# Antibody recognition of a helical surface on an EthD domain

The surface covered by this antibody Fv was mostly helical and belonged to an EthD domain-containing protein from Chloroflexota. An aspartate, an arginine and a glutamate lay along its middle. To one side was a patch of proline and aromatic rings, and to the other a group of leucines bordering strand residues.

Target sequence: MFKFVVIYYRVDDEAALEEFYSSTHLPLLEQLPGLQRLEVSRVTSQPFGRSRFHLMIETYFSSEAALREALLSRPGLEMMDALRPWSENKLIAWFYADSFAEER

Starting antibody: VH: QVQLVQSGAEVKKPGSSVKVSCKASGGSLNNLSISWVRQAPGQGLEYLGWILPKKGLIKYNEKFKGRVTITADKSTSTAYMELSSLRSEDTAVYYCARLGGTYDKGGEYIAYWGQGTMVTVSS VL: DVVMTQSPLSLPVTLGQPASISCRSSQSVLLLGYTNELYWFQQRPGQSPRRLIYKGSFRDSGVPDRFSGSGSGTDFTLKISRVEAEDVGVYYCMQVLQSPYTFGQGTKLEIK

Predicted structure:
Amino acid sequence: MFKFVVIYYRVDDEAALEEFYSSTHLPLLEQLPGLQRLEVSRVTSQPFGRSRFHLMIETYFSSEAALREALLSRPGLEMMDALRPWSENKLIAWFYADSFAEER
Amino acid sequence: QVQLVQSGAEVKKPGSSVKVSCKASGGSLNNLSISWVRQAPGQGLEYLGWILPKKGLIKYNEKFKGRVTITADKSTSTAYMELSSLRSEDTAVYYCARLGGTYDKGGEYIAYWGQGTMVTVSS
Amino acid sequence: DVVMTQSPLSLPVTLGQPASISCRSSQSVLLLGYTNELYWFQQRPGQSPRRLIYKGSFRDSGVPDRFSGSGSGTDFTLKISRVEAEDVGVYYCMQVLQSPYTFGQGTKLEIK
């Protein structure tokens, strides 16, 4: 599986972050063509100190080509534009990954 | 249909400040990033910064950091740009704009620009 | 800062003939390997700029199909297949990958 990952850092106004995620980011994610799996993880804690991460969103696609088509779709272009302010303020990390799962 | 309407022209003395407003009509700015761009007479376009009003996110062009303040009033759907310590080279038309696309109900991907506000700085 | 360089800066064109404007960035404007963060704007005399092309190649709603954008990474082209009198003005490319967002110098299109 090929995936696109967005990790939100902690912010002073977490309510604004959660409202952006629920009202803007998530609806656009759900419209992405070829989206096969969506995982949303809220960070609870870390072993030492306070976690700098708040929320991790993982979206899964069958291939890199499928992800590319999704990001170039109208909802994909809108999603990337909506995420840009967060990236420019250094409030998210975002990246692609080639994902391999092994069940045990 | 969203329209961006800016405040009227201003004449200012060097060292003073100007505050230009940009009001959305026919829609809301709350989910929109609003950019500020200026154009000196006979010159090209220069980016000043942007604001995402509902989320409180702001980014300035570092060239203007310390002189530019960008704010918004969510209740009136109005964005503001204030430029302080004005100099003659700040004489320009100042635009607000939504430069990024919006996937709206009509499937349209549209940028919107205000009509521009002329700011003249002269002694 | 990402420097955007347009060519030519002055473009006299005969009505009905094609026009082509080049824009080169000092570094790639390709976001995460997939989306080109480049816009093209038209500014008619005495008017606010109008976006023609977003993300390098997609036309805004209401932009005539005689306008097209192409290119990727560092090299982009705006083409007008048949120039009309209403196309007179200055054309700018703009990168929106990296703050500060930057414009090309502008290309003044005139009818000769």

All structures and outcomes here were computed from models of the interface, and none was measured. Residues are numbered sequentially along each chain, with no antibody numbering scheme. Antibody residues are labelled heavy-chain or light-chain, and all others are the target's. Each trial modified the running best, and its mutations were kept only if the variant ranked higher.

## The light chain and the charged middle

In trial 1, light-chain Val96Ala trimmed a CDR-L3 side chain that rested against target Arg84. Predicted binding was about the same, so the valine stayed. The alanine's backbone hydrogen-bonded to Arg84, heavy-chain Thr102 met Leu77 and took over the bond from heavy-chain Gly101 to Asp81, and light-chain Leu31 left Met80. These small changes may have offset one another.

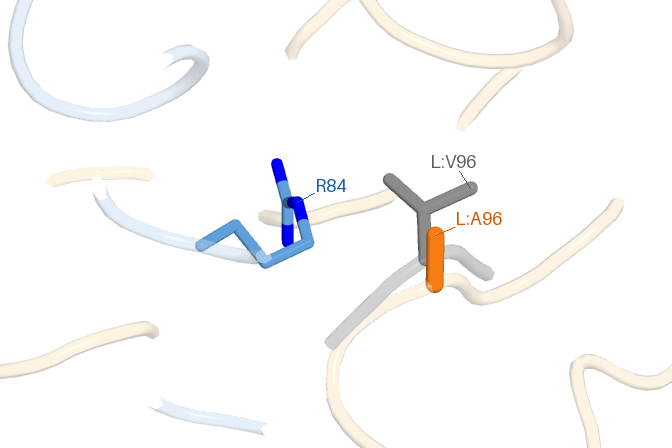
Light-chain Val96Ala beside target Arg84, with the old side chain in gray, the new one in orange and the target in blue. Only one of the repeated predictions is pictured each time, with dashes for its possible hydrogen bonds; the text goes by what most predictions agree on, which may be fewer bonds.

Trial 2, light-chain Phe58Asp, replaced a CDR-L2 ring that lay on target Leu77. The variant ranked far lower and could not be placed reliably on the target. A carboxylate probably made a poor partner for leucine, which offered nothing in return for the water it would have to shed.

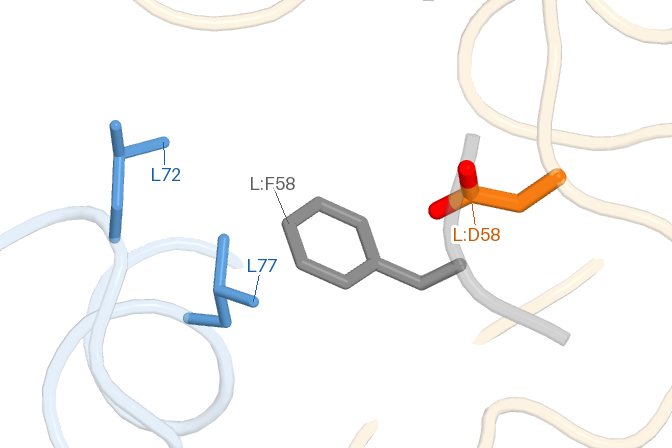
Light-chain Phe58Asp with target Leu72 and Leu77.

Light-chain Glu37Arg, in trial 3, reversed a CDR-L1 charge that formed a salt bridge with target Arg84 while lying near the like-charged Asp81. The predicted loss was large, and the binding geometry became uncertain. Repulsion from Arg84 may have outweighed any attraction to Asp81.

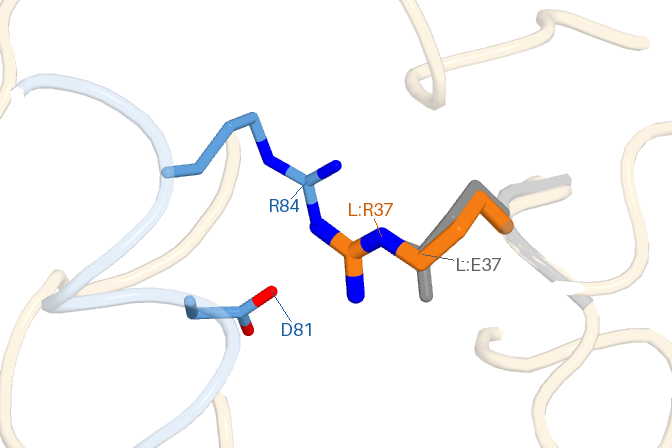
Light-chain Glu37Arg laid onto the earlier design's pose, with target Asp81 and Arg84.

Trial 4 made light-chain Lys55Phe in CDR-L2. The lysine had touched target Leu77 and paired with Asp81, close to the positive Arg84. This variant was predicted to bind worse. No dependable arrangement emerged, but a ring could not have kept the salt bridge, which was a likely cost.

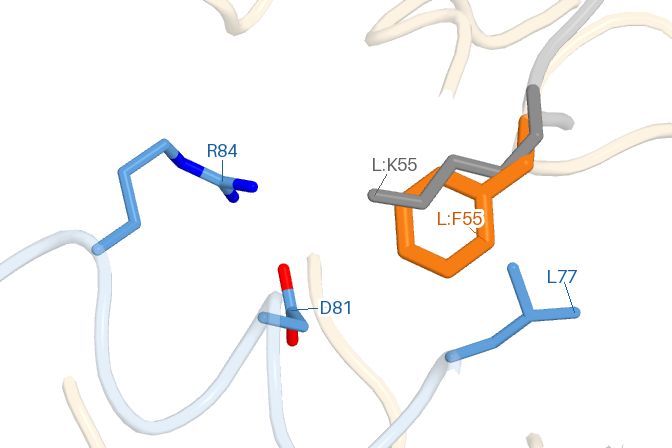
Light-chain Lys55Phe with target Leu77, Asp81 and Arg84.

Trial 5 combined heavy-chain Tyr109Arg in CDR-H3 with light-chain Tyr101Lys in CDR-L3. The first tyrosine had hydrogen-bonded to target Asp81, and the second had both bonded to and leaned on Glu88. Predicted binding was far weaker, with no trustworthy model of the complex. Opposite charge apparently did not substitute for the tyrosines' shape and hydrogen bonding, although either mutation could have been responsible.

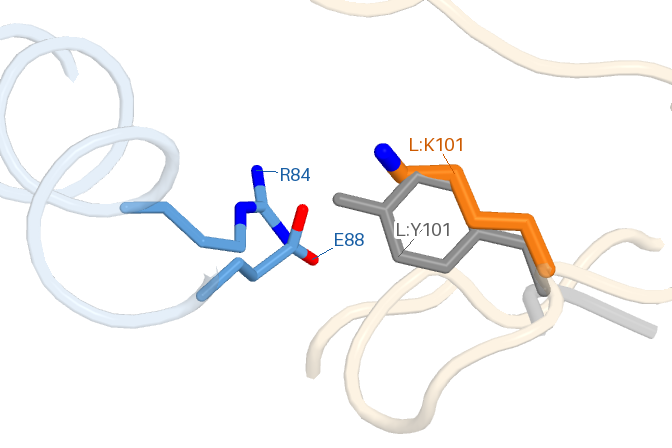
Light-chain Tyr101Lys with target Arg84 and Glu88.

## The hydrophobic flanks

In trial 6, light-chain Tyr34Val shortened a CDR-L1 residue that hydrogen-bonded to target Glu64 and contacted Leu67, Arg68, Leu71 and Tyr96. The variant ranked higher and became the running best. Valine settled against Arg68, Leu71 and Leu72, while light-chain Tyr54 reached Asp81 and light-chain Ser99 bonded to Glu88. A compact nonpolar group may have suited the leucines and let the light chain seat more favorably.

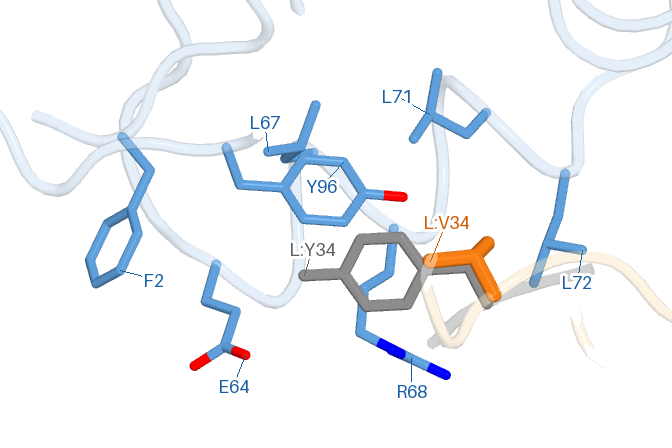
Light-chain Tyr34Val among target Glu64, Leu67, Arg68, Leu71, Leu72 and Tyr96.

Trial 7 paired heavy-chain Lys55Tyr in CDR-H2 with heavy-chain Gly100Phe in CDR-H3. The lysine had lain across target Ala16, Phe20 and Trp86 and formed a salt bridge with Glu19, whereas the glycine only grazed Asp81. Predicted binding was stronger, and both mutations were carried forward. Tyrosine kept the nonpolar contacts and hydrogen-bonded to Glu19, and phenylalanine pressed against Arg84, although heavy-chain Tyr103 left Thr24. Either ring, or both, may have helped by covering more surface.

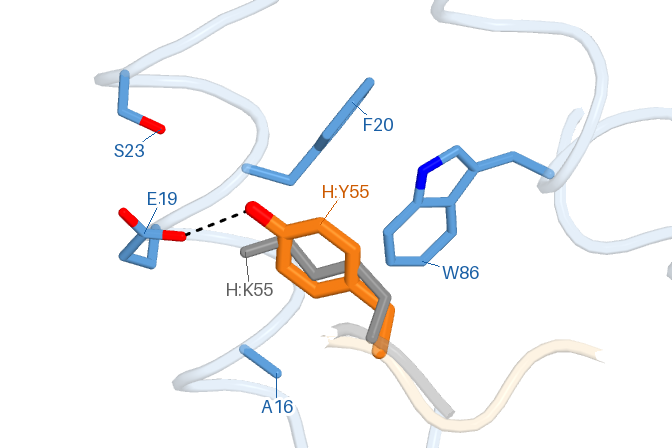
Heavy-chain Lys55Tyr with target Ala16, Glu19, Phe20 and Trp86.

## Around target Pro85 and Glu88

Trial 8 introduced heavy-chain Lys54Phe, light-chain Val96Ser and light-chain Tyr101Glu. The lysine had paired with target Glu19, the valine had held Arg84 by side chain and backbone, and the tyrosine had bonded to Glu88. A large predicted loss followed. Phenylalanine merely touched Glu19, which also lost its bond to heavy-chain Tyr55, and serine kept only the backbone bond. The new glutamate paired with Arg84 but sat near Glu88. That repulsion and the loss of polar partners for Glu19 were both plausible causes.

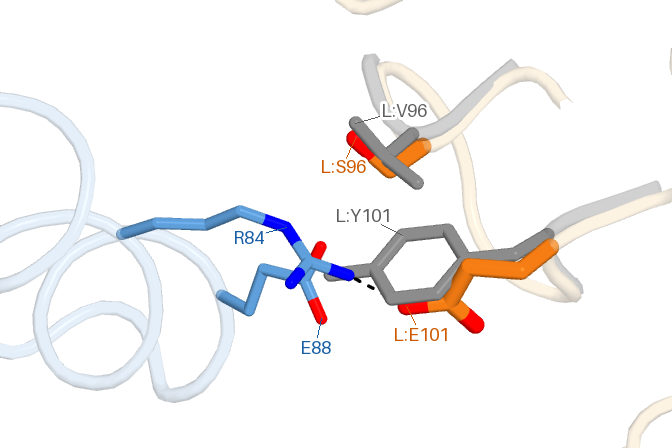
Light-chain Tyr101Glu and Val96Ser with target Arg84 and Glu88.

Heavy-chain Leu57Asn and light-chain Phe58Ala made up trial 9. The CDR-H2 leucine had covered target Pro85, Trp86 and Asn89, and the phenylalanine had covered Leu77. The pair ranked lower. Asparagine hydrogen-bonded to Asn89 and alanine made no lasting contact, suggesting that a polar bond did not repay the packing lost on both flanks.

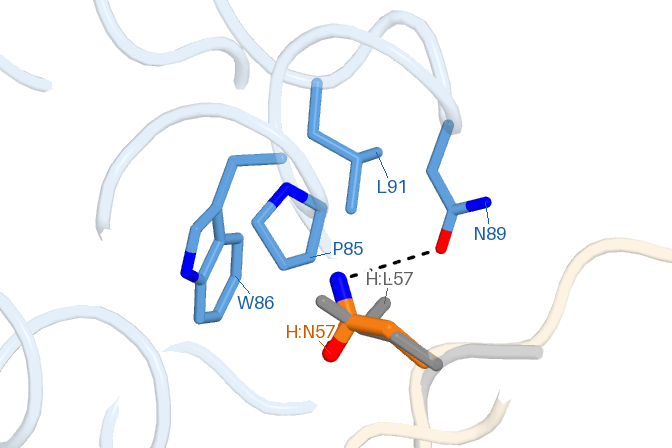
Heavy-chain Leu57Asn with target Pro85, Trp86, Asn89 and Leu91.

Trial 10 joined heavy-chain Glu108Asp, at a position that brushed target Arg74, to light-chain Tyr101Leu, which replaced the ring bonded to Glu88. Predicted binding was weaker. Aspartate remained just as peripheral, while leucine found no steady partner. The missing tyrosine seemed the likelier cause, consistent with trials 5 and 8, though it was never changed alone.

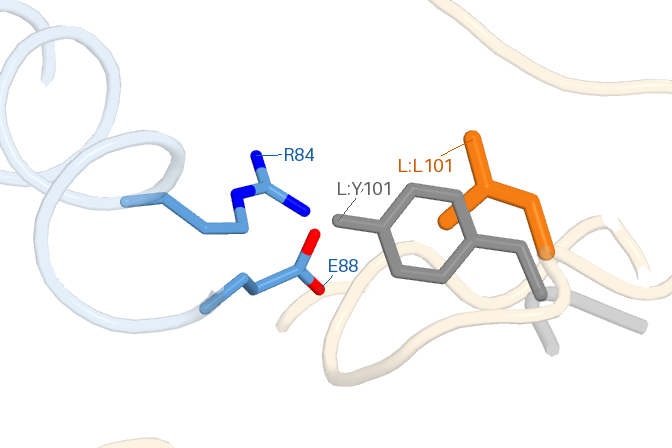
Light-chain Tyr101Leu with target Arg84 and Glu88.

In trial 11, heavy-chain Leu57Thr alone altered the residue spanning target Pro85, Trp86 and Asn89. The variant was predicted to bind worse. Threonine only skimmed Pro85 and Asn89, and hydrogen bonds disappeared between heavy-chain Tyr55 and Glu19 and between the heavy-chain Ile58 backbone and Asn89. Leucine's nonpolar reach probably both covered the patch and steadied the loop.

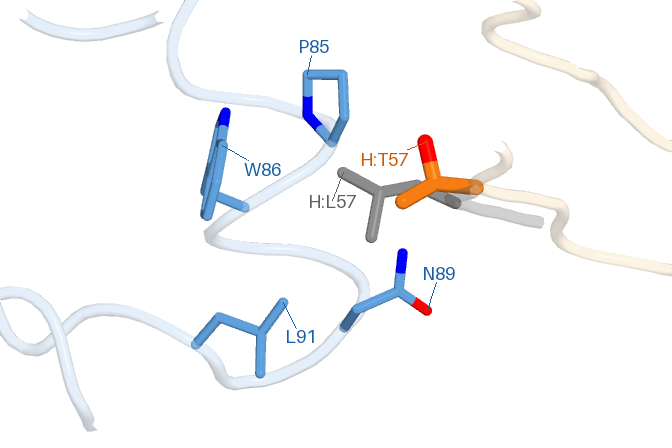
Heavy-chain Leu57Thr with target Pro85, Trp86, Asn89 and Leu91.

## Around target Asp81 and Arg84

Trial 12 made heavy-chain Leu52Val, where CDR-H2 rested on target Pro85, and light-chain Tyr39Arg, where CDR-L1 hydrogen-bonded to Asp81. The result was a predicted loss. Valine still touched Pro85 and arginine formed a salt bridge with Asp81, but light-chain Val96 stopped packing against Arg84. The contacts did not clearly explain the outcome.

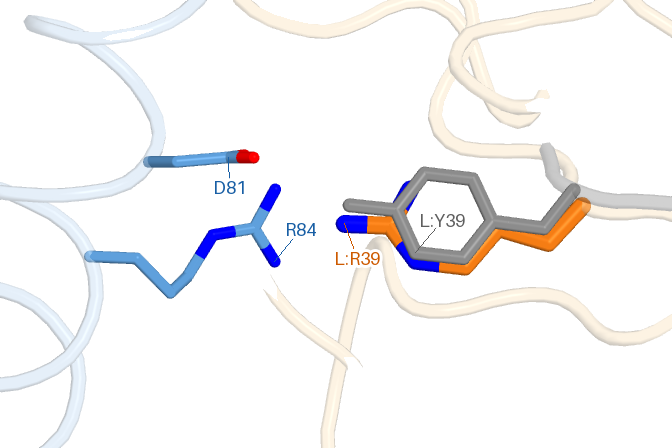
Light-chain Tyr39Arg with target Asp81 and Arg84.

Trial 13 combined heavy-chain Trp50Leu, heavy-chain Gly107Gln and light-chain Val96Glu. The tryptophan had lain against target Pro85 and Glu88, the glycine backbone had bonded to Arg74, and the valine had contacted Arg84. This design ranked far lower. Glutamate added a salt bridge to Arg84 but approached Asp81, and neither new heavy-chain residue held on to the target. Hydrogen bonds to Glu19, Glu88 and Asn89 vanished elsewhere, so the disruption was probably widespread.

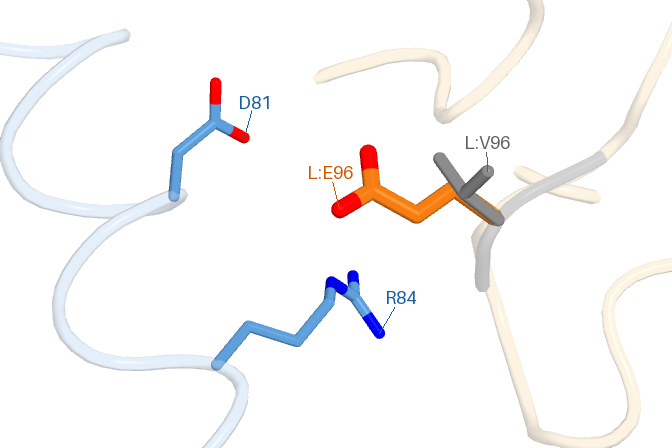
Light-chain Val96Glu with target Asp81 and Arg84.

## The strands and the patch at target Met80

Trial 14 brought together heavy-chain Leu52Trp, light-chain Leu32Trp and light-chain Glu37Asp. The first leucine had touched target Pro85, the second had nestled against Phe4, Trp94 and Tyr96, and the glutamate had paired with Arg84. Predicted binding was far weaker. The heavy-chain tryptophan added Phe20 and Ala82, the light-chain one extended to Leu71, Met80 and Leu83, and aspartate kept the salt bridge. However, heavy-chain Tyr55 lost its bond to Glu19, heavy-chain Leu57 left Asn89, and light-chain Leu31 left Trp94. The bulky rings may have displaced their neighbors, though the shorter acid could also have contributed.

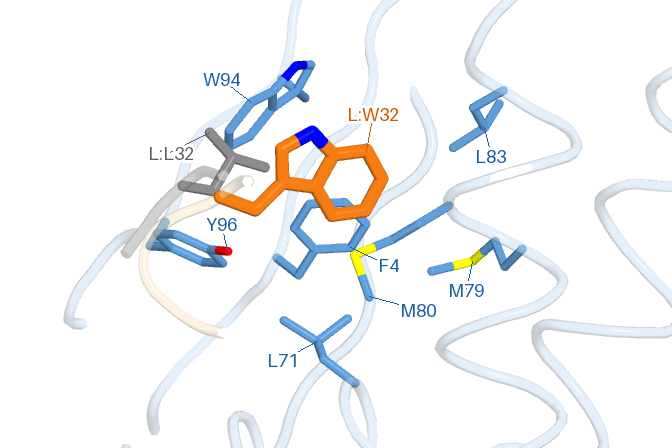
Light-chain Leu32Trp among target Phe4, Leu71, Met80, Leu83, Trp94 and Tyr96.

Trial 15 comprised heavy-chain Ser33Ile, heavy-chain Ile58Thr and light-chain Thr35Ile. The CDR-H1 serine had lacked a stable contact, the CDR-H2 isoleucine had bonded to target Asn89 through its backbone, and the CDR-L1 threonine had touched Leu77. The variant was predicted to bind better and became the running best. Heavy-chain Ile33 met Arg84 and Pro85, light-chain Ile35 spanned Leu77 and Met80, and heavy-chain Thr58 preserved the backbone bond. Light-chain Tyr101 also bonded to Arg84, while heavy-chain Leu57 left Asn89. The added nonpolar packing was a plausible reason, but no mutation was isolated.

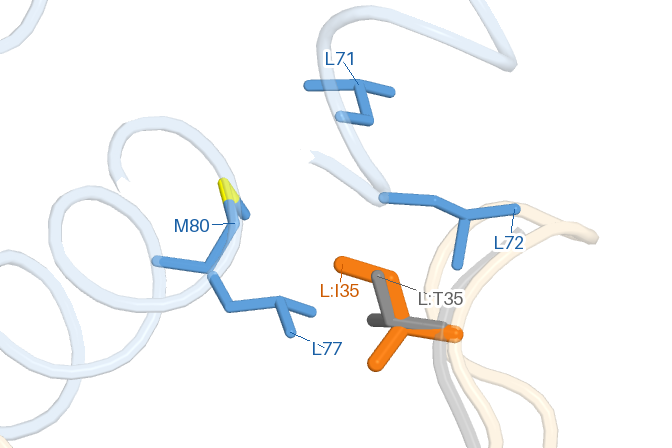
Light-chain Thr35Ile with target Leu71, Leu72, Leu77 and Met80.

## The interface as a whole

The design from trial 15 was the overall best and ranked far higher than the start. It carried heavy-chain Ser33Ile, Lys55Tyr, Ile58Thr and Gly100Phe, together with light-chain Tyr34Val and Thr35Ile.

Final antibody: VH: QVQLVQSGAEVKKPGSSVKVSCKASGGSLNNLIISWVRQAPGQGLEYLGWILPKYGLTKYNEKFKGRVTITADKSTSTAYMELSSLRSEDTAVYYCARLFGTYDKGGEYIAYWGQGTMVTVSS VL: DVVMTQSPLSLPVTLGQPASISCRSSQSVLLLGVINELYWFQQRPGQSPRRLIYKGSFRDSGVPDRFSGSGSGTDFTLKISRVEAEDVGVYYCMQVLQSPYTFGQGTKLEIK

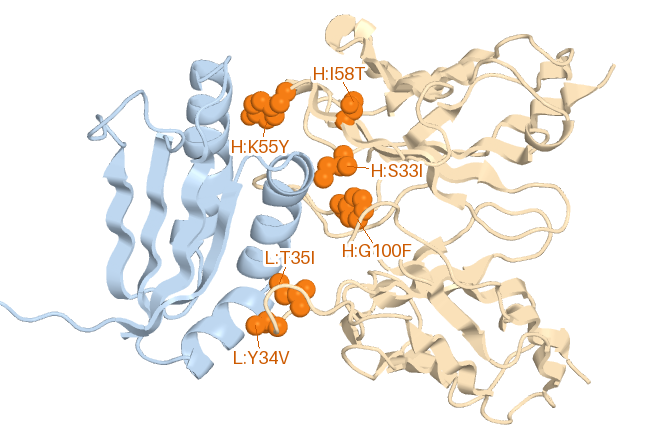
The final complex, with the target in pale blue, the antibody in pale orange and side chains that differ from the start as orange spheres.

The predictions favored well-sized nonpolar side chains on both flanks. Light-chain Val34, Ile35 and Phe58 covered the target's leucines and Met80, and light-chain Leu32 met the strands. Heavy-chain Ile33, Trp50, Leu52 and Leu57 surrounded Pro85, while heavy-chain Tyr55 covered Phe20 and Trp86. Single mutations supported a compact residue at light-chain 34, phenylalanine over an acid at light-chain 58, and leucine over threonine at heavy-chain 57. The other flank preferences rested on combined changes.

At the charged sites, the predictions favored keeping the existing partners: light-chain Glu37 for Arg84, light-chain Lys55 for Asp81 and, less directly, light-chain Tyr101 for Glu88 and heavy-chain Lys54 for Glu19. There was also room for a ring at heavy-chain 100. They disfavored reversing the charge facing Arg84, putting short polar groups on nonpolar patches, and combinations that replaced hydrogen-bonding tyrosines with charges or enlarged contact leucines to tryptophan. A new salt bridge or a broader contact brought no predicted gain when the surrounding interactions gave way.